# Design review: a minibinder against a Cyclobacteriaceae thioesterase

## The starting design

The target was a Cyclobacteriaceae bacterium protein annotated with a 4-hydroxybenzoyl-CoA thioesterase family active site, and the starting design was a 91-residue minibinder. All structures were generated by a model, and all effects on binding were predicted from them rather than measured.

Target sequence: MEGFNFKIPIQFRYSDFDMLGHLNSAQYMTLIELGRLSYFKATDWNLKDISNVVASFKIDYLEEIIPYTEVEVHVRVSKLGNKSFRMEYLMASPNEQVLFAKAESTQVCILRKDNSSILIPHDVRKSIASFEEI

Starting binder sequence: SDDDDDELREEIEELIELIEEFNEENEDVLITVSFKDADGNPLPDDSDVSEYYRVSIEITGSNGSETLIKFLLKLLQPQLKKALKKILKKR

Here is the predicted structure of the unmutated complex.
């Protein structure tokens, strides 16, 4: 996927689908969350006192996902603010010929202790900026 | 067909009403639904449902949490699934 340099494969459970065999609409968010957490691990977001929260979320549903569909979640950071950053997500087939969903979120850095917003930590900002070349 | 479009129109109306009721009761969190054509272009407000090819849901709020966002998507799922089934089958 153009502009995306990080992806994970998705392993579905049967409980992820409804009785008609379609992926539950809320489950898309859970899979995107897995992609986001994997992205943080790959870019050295490993700080015990610092986390981030979702301030906004948008999803475009493009194609239905049925059982045995192979899906990968592509993840990138498209913008680094002072305390916040924009993430973009694609749910796509492994050959990248089918796009099932597009999503974006705004994440805000917080202290775990009291949920107060803080600046993006320097090391995290540097790692993400280097990985995304922004 | 005209009958499929009438059913879709009703299902979208129900989805919008559910969203509007939630938004009226919740000042801190906003749910927005929008529809686009096959190319992803925005559609005018008075567009017919026959032109709907994509559905977009946006959730914003000063105190929105990931858990709350997933819960809201789950609450919308029955109506959203009905609309998505008809819209996405056009592809």

The binder's second strand lay along a target strand, with binder Val55, Ile57, Ile59 and Gly61 making backbone hydrogen bonds to target Tyr61, Ile59, Phe57 and Ala55, respectively. Its second helix crossed the neighbouring surface, running from target Met29, Glu33 and Val54, past Asn24 to Ala26, to Tyr61 and the loop beyond it.

Each variant was built on and compared with the baseline, meaning the best design up to that point.

## The paired strands

The first mutation, Ile59Trp, enlarged a binder residue whose backbone paired with target Phe57. With this change, recognition of the target was predicted to continue essentially unaltered, and the baseline stayed. The tryptophan kept the pairing and lay against target Met29, Val54 and Phe57, but binder Glu66 lost its packing with Met29 and Glu33, and binder Ile69 with Val54. The ring may simply have taken over contacts from its neighbours.

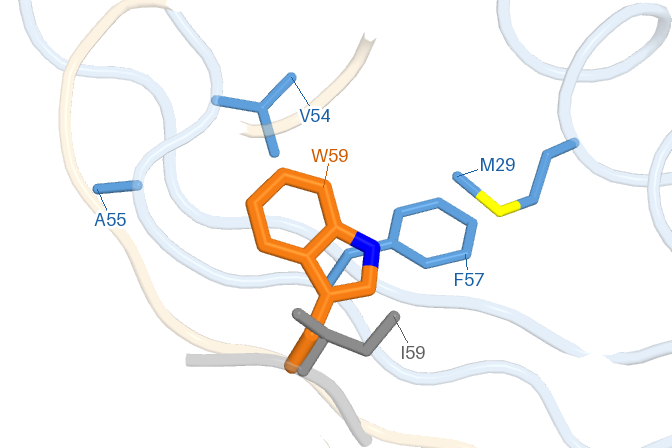
Ile59Trp near target Met29, Val54, Ala55 and Phe57, with the old side chain in gray, the new one in orange and target residues in blue. Here and below, any dashes link polar atoms that lie close in one sampled model; a bond that most other predictions lack is treated as absent in the text.

The next variant combined Val55Ala, Gly61Lys and Leu80Phe. Binder Val55 and Gly61 had paired with target Tyr61 and Ala55, while binder Leu80 touched Tyr61 from the helix. Predicted binding was weaker than that of the baseline. All these contacts persisted, so they did not explain the loss, and no single mutation could be blamed.

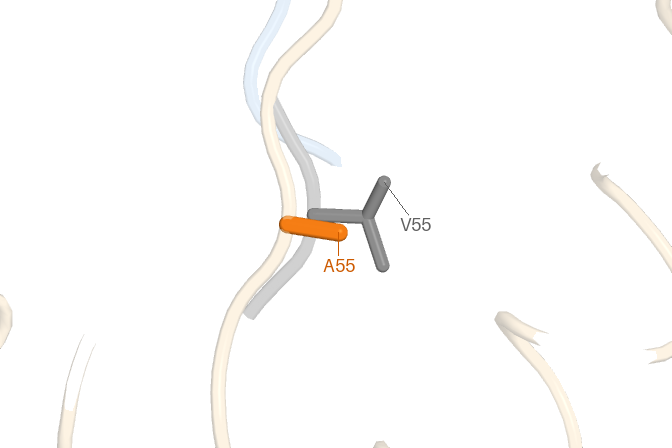
Val55Ala, with no target residue near enough to be drawn.

Ile57Phe put a ring where the binder's backbone paired with target Ile59. Carrying it, the binder formed a weaker modelled interaction than the baseline did. The pairing held and binder Leu80 reached target Ser25, but binder Ile69 lost contact with target Phe57. The bulkier side chain may have shifted how the helix sat over the paired strands.

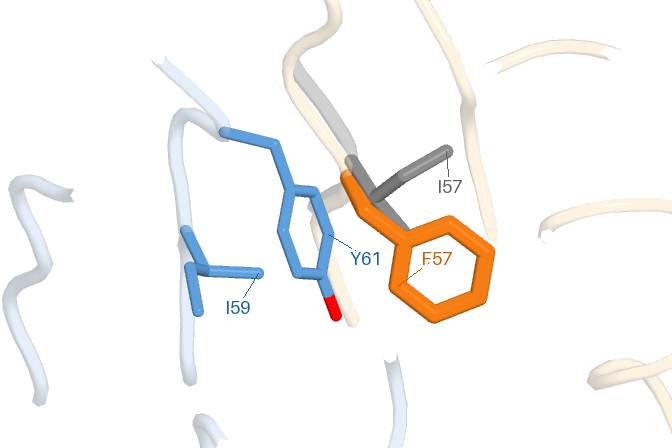
Ile57Phe beside target Ile59 and Tyr61.

## The helix and the target's Asp18 to Ser25 segment

Lys85His replaced a helix lysine that only grazed target Leu20 and Glu64. Recognition of the target was predicted to improve, and this variant became the baseline. The histidine settled against target His22. Binder Lys74, Leu80 and Leu88 also gained contacts with target Ala26, Ser25 and Tyr61, respectively, although binder Gln77 stopped packing against Ser25. In this setting, the compact ring may have helped seat the helix.

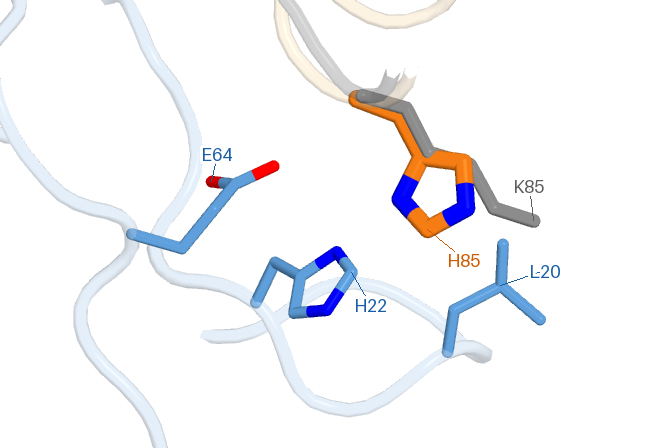
Lys85His with target Leu20, His22 and Glu64.

Lys81Asp reversed the charge of a helix residue that had formed a salt bridge with target Asp18. This variant's binding was computed to be stronger than the baseline's, and the mutation was carried forward. The aspartate hydrogen-bonded to both the backbone and side chain of target Ser25. Binder His85 gained a hydrogen bond to target His22, and binder Ser62 one to the backbone of target Val54, while binder Gln77 lost its bonds to target Asn24 and Ser25. A short carboxylate is a good acceptor near the start of a helix, where Ser25 sat, and this probably outweighed the like charge of Asp18.

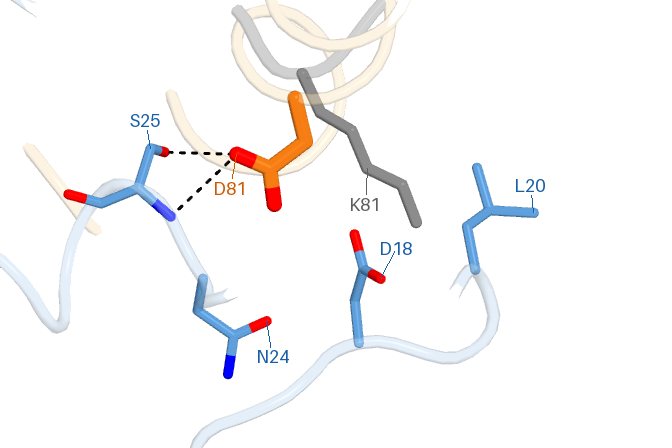
Lys81Asp among target Asp18, Leu20, Asn24 and Ser25.

## Side chains along the strand and helix

Ser56Asn, Ala83Ile and His85Lys came together. Binder Ser56 had hydrogen-bonded to target Asp60 and binder His85 to target His22, whereas Ala83 on the binder's helix had no lasting target contact. With these mutations, the binder's predicted interaction was weaker than the baseline's. The asparagine kept the Asp60 bond and reached target Lys58 and Ile59. The lysine bridged to target Asp18 and touched Leu20 and His22, but the His22 hydrogen bond disappeared, as did that from binder Ser62. Added contacts were thus no guarantee of a gain, and the cause of the loss remained unresolved.

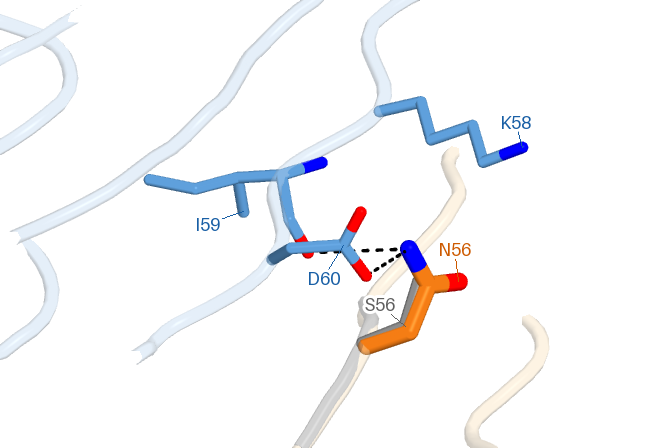
Ser56Asn opposite target Lys58, Ile59 and Asp60.

Thr60Ile altered a strand residue that rested on target Ser56. Recognition was expected to remain about the same, and the mutation was not kept. The isoleucine only brushed target Ala55 and Ser56, and binder Ser62 lost its bond to target Val54, suggesting that neither original contact contributed much.

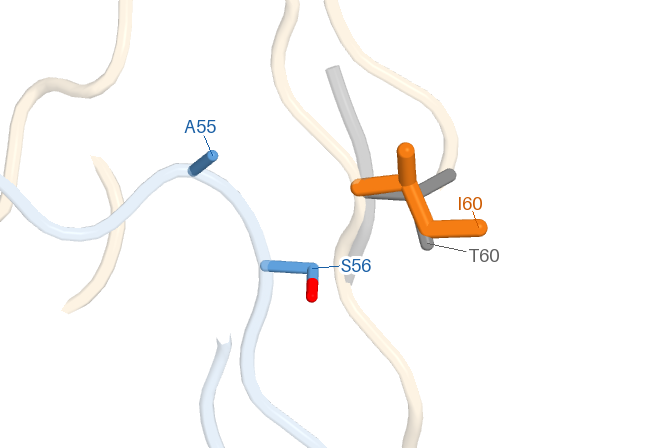
Thr60Ile next to target Ala55 and Ser56.

Glu66Thr shortened a helix residue that touched target Met29, Glu33 and Val54 and formed a salt bridge with target Arg36. The variant's modelled binding was on par with that of the baseline, which was retained. Of those contacts, the threonine kept only Val54, and the bond from binder Ser62 was again lost. Relief from repulsion by Glu33 may have offset the missing salt bridge and packing.

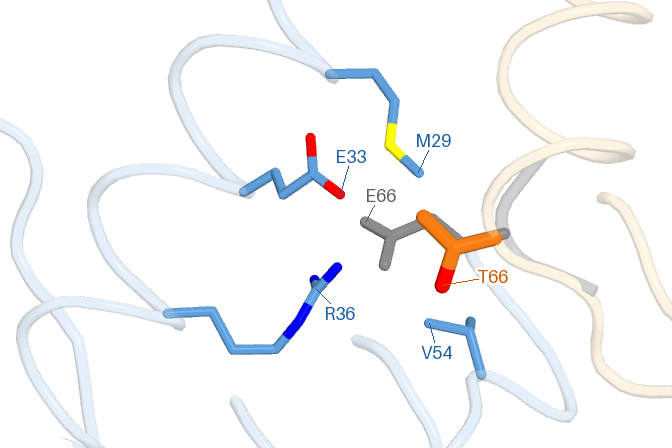
Glu66Thr with target Met29, Glu33, Arg36 and Val54.

Ser56Thr, Lys74His and Leu88Val were then combined. The serine had bonded to target Asp60, the lysine had scarcely reached target Ala26, and the leucine had lain across target Tyr61 to Glu64. Carrying these changes, the binder was predicted to interact more weakly than the baseline. The threonine preserved the Asp60 bond and the histidine met Ala26, but the valine touched only Glu64. Reduced coverage of that loop was a plausible cause, although Leu88Val was never tried alone.

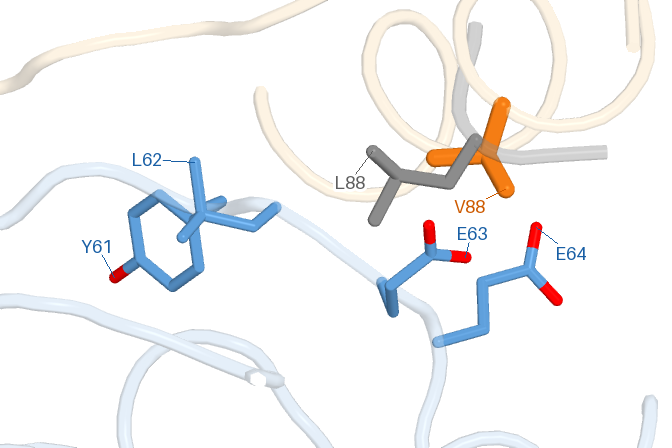
Leu88Val by target Tyr61, Leu62, Glu63 and Glu64.

Another variant joined Val55Trp, Ile57Val and Ser65Gly. The two strand residues had paired with target Tyr61 and Ile59, and the loop serine had lightly touched target Val54. Predicted recognition deteriorated sharply. Both pairings survived, and the tryptophan leaned on Tyr61, while binder Leu80 lost contact with target Ser25 and Tyr61. The large ring may have displaced the helix there, though the other mutations could have contributed.

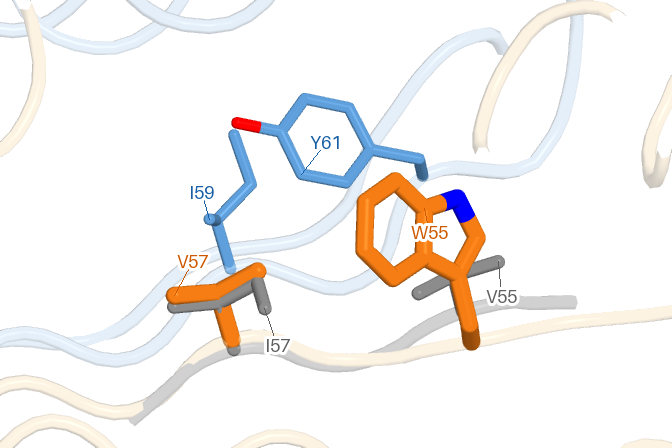
Ile57Val and Val55Trp with target Ile59 and Tyr61.

Glu58Trp replaced a strand glutamate lying against target Lys58. Binding of this variant was computed to be level with the baseline's, and the glutamate stayed. The tryptophan met the same lysine and nothing new, so its extra surface apparently went unused.

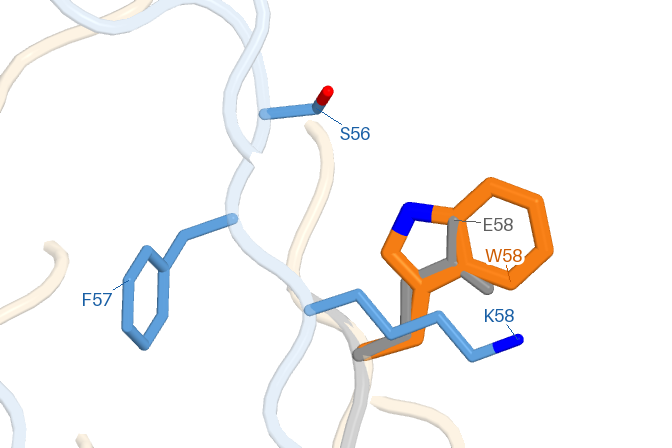
Glu58Trp across from target Ser56, Phe57 and Lys58.

## The two ends of the helix

Glu66Thr returned alongside Leu72Ala and Leu88Phe. The glutamate had contacted target Met29, Glu33, Arg36 and Val54, binder Leu72 had no stable target partner, and binder Leu88 had covered target Tyr61 to Glu64. With all three mutations, the binder formed a stronger predicted interaction, and this variant became the baseline.

The phenylalanine covered the same target residues with a broader surface. At the other end of the helix, the threonine touched target Val54, and both it and binder Ser65 hydrogen-bonded to that residue's backbone, replacing the bond from binder Ser62. Binder Ile69 moved from target Met29 and Phe57 to Ala55 and Ser56. Since Glu66Thr alone had made little difference, the gain probably required at least one of the other mutations, perhaps through fuller packing or a reseated helix.

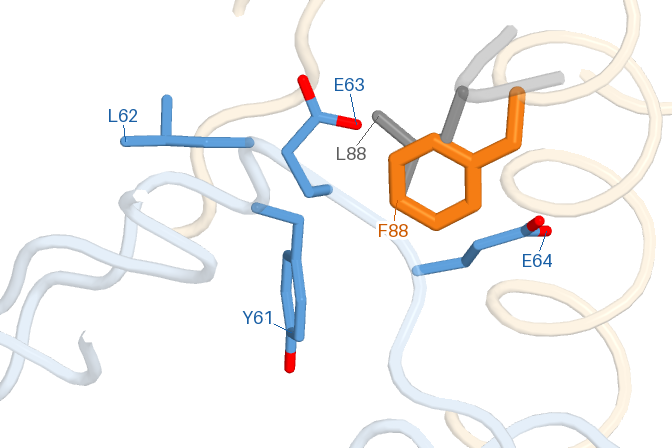
Leu88Phe against target Tyr61, Leu62, Glu63 and Glu64.

His85Tyr exchanged a ring that touched target Leu20 and His22 and hydrogen-bonded to the latter. Recognition was predicted to be largely unaffected, and the histidine was retained. The tyrosine touched both residues without the hydrogen bond, and binder Phe88 lost contact with target Leu62. The bond to His22 therefore seemed dispensable.

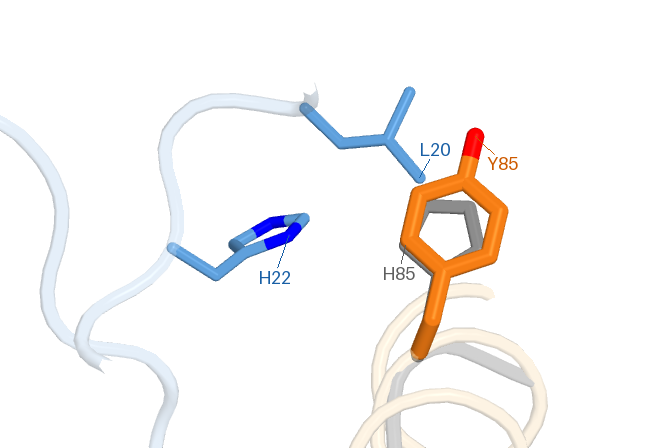
His85Tyr beside target Leu20 and His22.

## Charged positions around the rim

Lys36Phe changed a residue on the binder's first strand that bridged to target Asp60 while lying near the like charge of target Lys58. This variant's expected binding was comparable to the baseline's, and it was not adopted. The phenylalanine made no persistent target contact. Removing an attraction and a repulsion together may have left little net change.

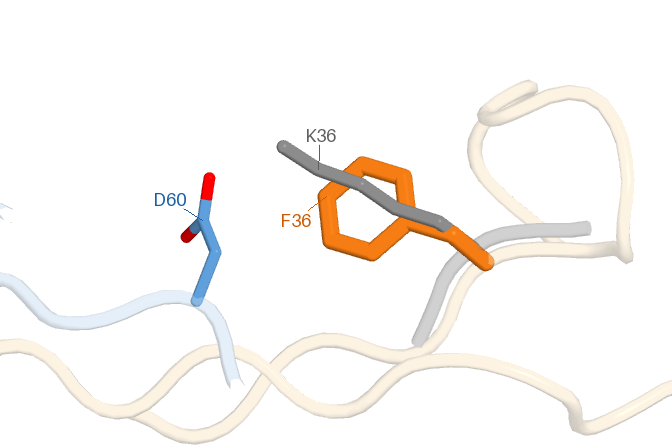
Lys36Phe with target Asp60.

His85Lys, now on its own, restored the original residue in place of the histidine at target Leu20 and His22. Carrying it, the binder formed a modelled interaction that roughly matched the baseline's, so the histidine stayed. The lysine touched His22 and formed a salt bridge with target Asp18, neither of which it had done in the starting design. With binder Lys81 gone, Asp18 may have become available to it, which would explain why histidine's earlier advantage had faded.

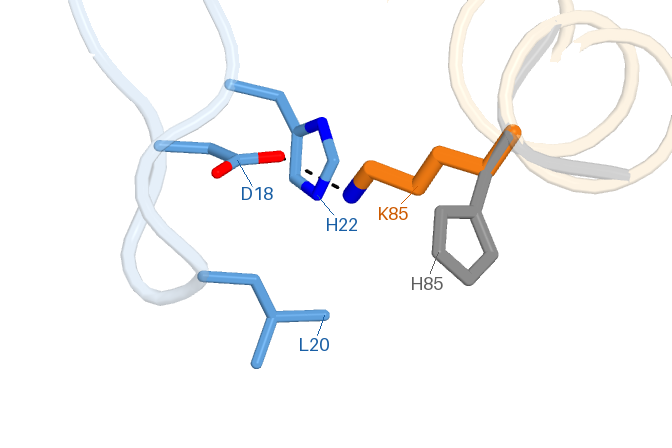
His85Lys near target Asp18, Leu20 and His22.

Glu58Asp shortened the acidic strand residue next to target Lys58. Computed recognition continued much as before, and the baseline was unchanged. The aspartate still rested against the lysine. Together with the tryptophan result, this suggested that neither size nor charge mattered much at this position.

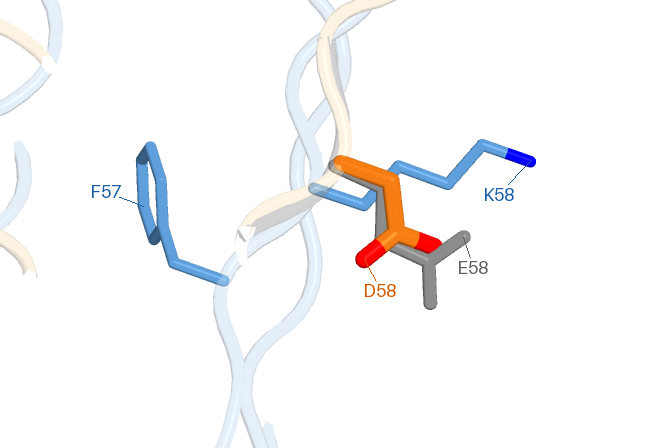
Glu58Asp alongside target Phe57 and Lys58.

## The helix face over target Met29 and Tyr61

Lys70Glu reversed the charge of a residue that lay against target Met29 and formed a salt bridge with target Glu33. The variant's predicted binding was far weaker than the baseline's. It could not be placed on the target with confidence, so its contacts were unknown. The likely cause was that an attraction to Glu33 had become a repulsion.

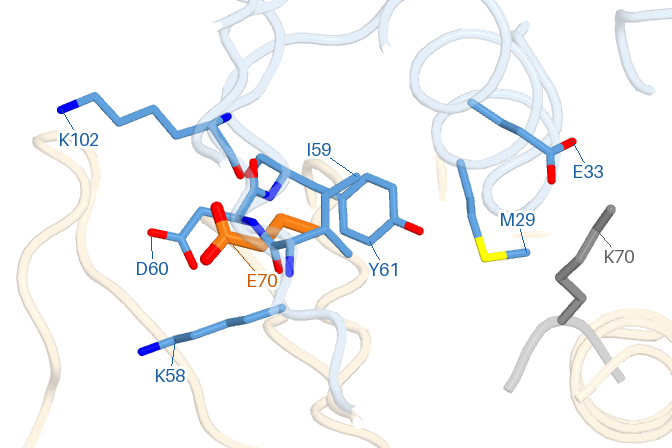
Lys70Glu, superimposed on the earlier design's pose, with target residues including Met29 and Glu33.

Leu80Tyr introduced a larger, more polar side chain where leucine touched target Ser25 and Tyr61. With it, the binder formed a much weaker predicted interaction than the baseline. The tyrosine kept both contacts and binder Ile69 regained target Met29, so the contacts alone did not account for the drop. An aromatic ring may have fitted poorly here, which would also agree with the earlier variant containing Leu80Phe.

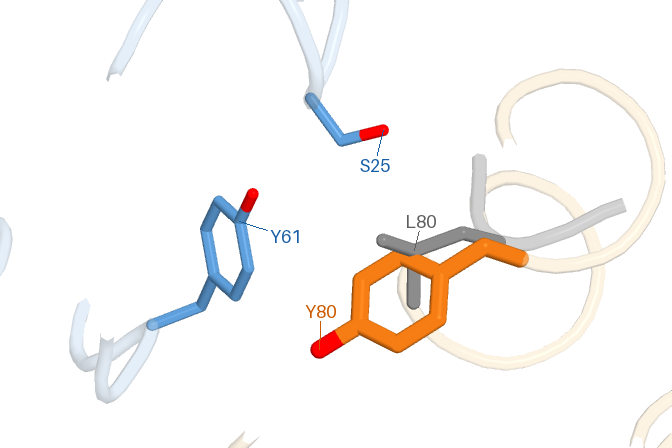
Leu80Tyr with target Ser25 and Tyr61.

## The whole interface

The best design carried Glu66Thr, Leu72Ala, Lys81Asp, Lys85His and Leu88Phe, and was predicted to bind far better than the starting design. Its interface was modelled with confidence and also included binder Arg91, which bonded to the backbone of target Leu62 and bridged to target Glu63.

Final binder sequence: SDDDDDELREEIEELIELIEEFNEENEDVLITVSFKDADGNPLPDDSDVSEYYRVSIEITGSNGSTTLIKFALKLLQPQLDKALHKIFKKR

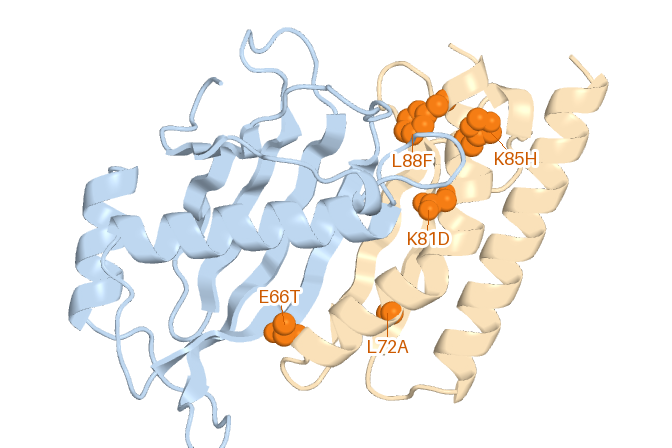
The final complex, with the target in pale blue, the binder in pale orange and side chains that differ from the start as orange spheres.

The predictions favored a binder strand paired with the target backbone from Val54 to Tyr61, backed by a closely fitted helix. On that helix, they favored a positive residue at binder position 70 facing target Glu33, leucine at 80 against target Ser25 and Tyr61, and a short hydrogen-bond acceptor at 81 for Ser25. A large hydrophobic residue at binder position 88, spanning target Tyr61 to Glu64, also appeared useful, though the evidence came only from combined mutations. Binder position 85 was best served by a side chain that reached target His22, as histidine, tyrosine and lysine all did in the final background.

Binder positions 36, 58, 59, 60 and 66 tolerated the single substitutions tried. The predictions disfavored an acid at binder position 70 and aromatic rings at 57 or 80, and, less certainly, tryptophan at 55 or a smaller side chain at 88.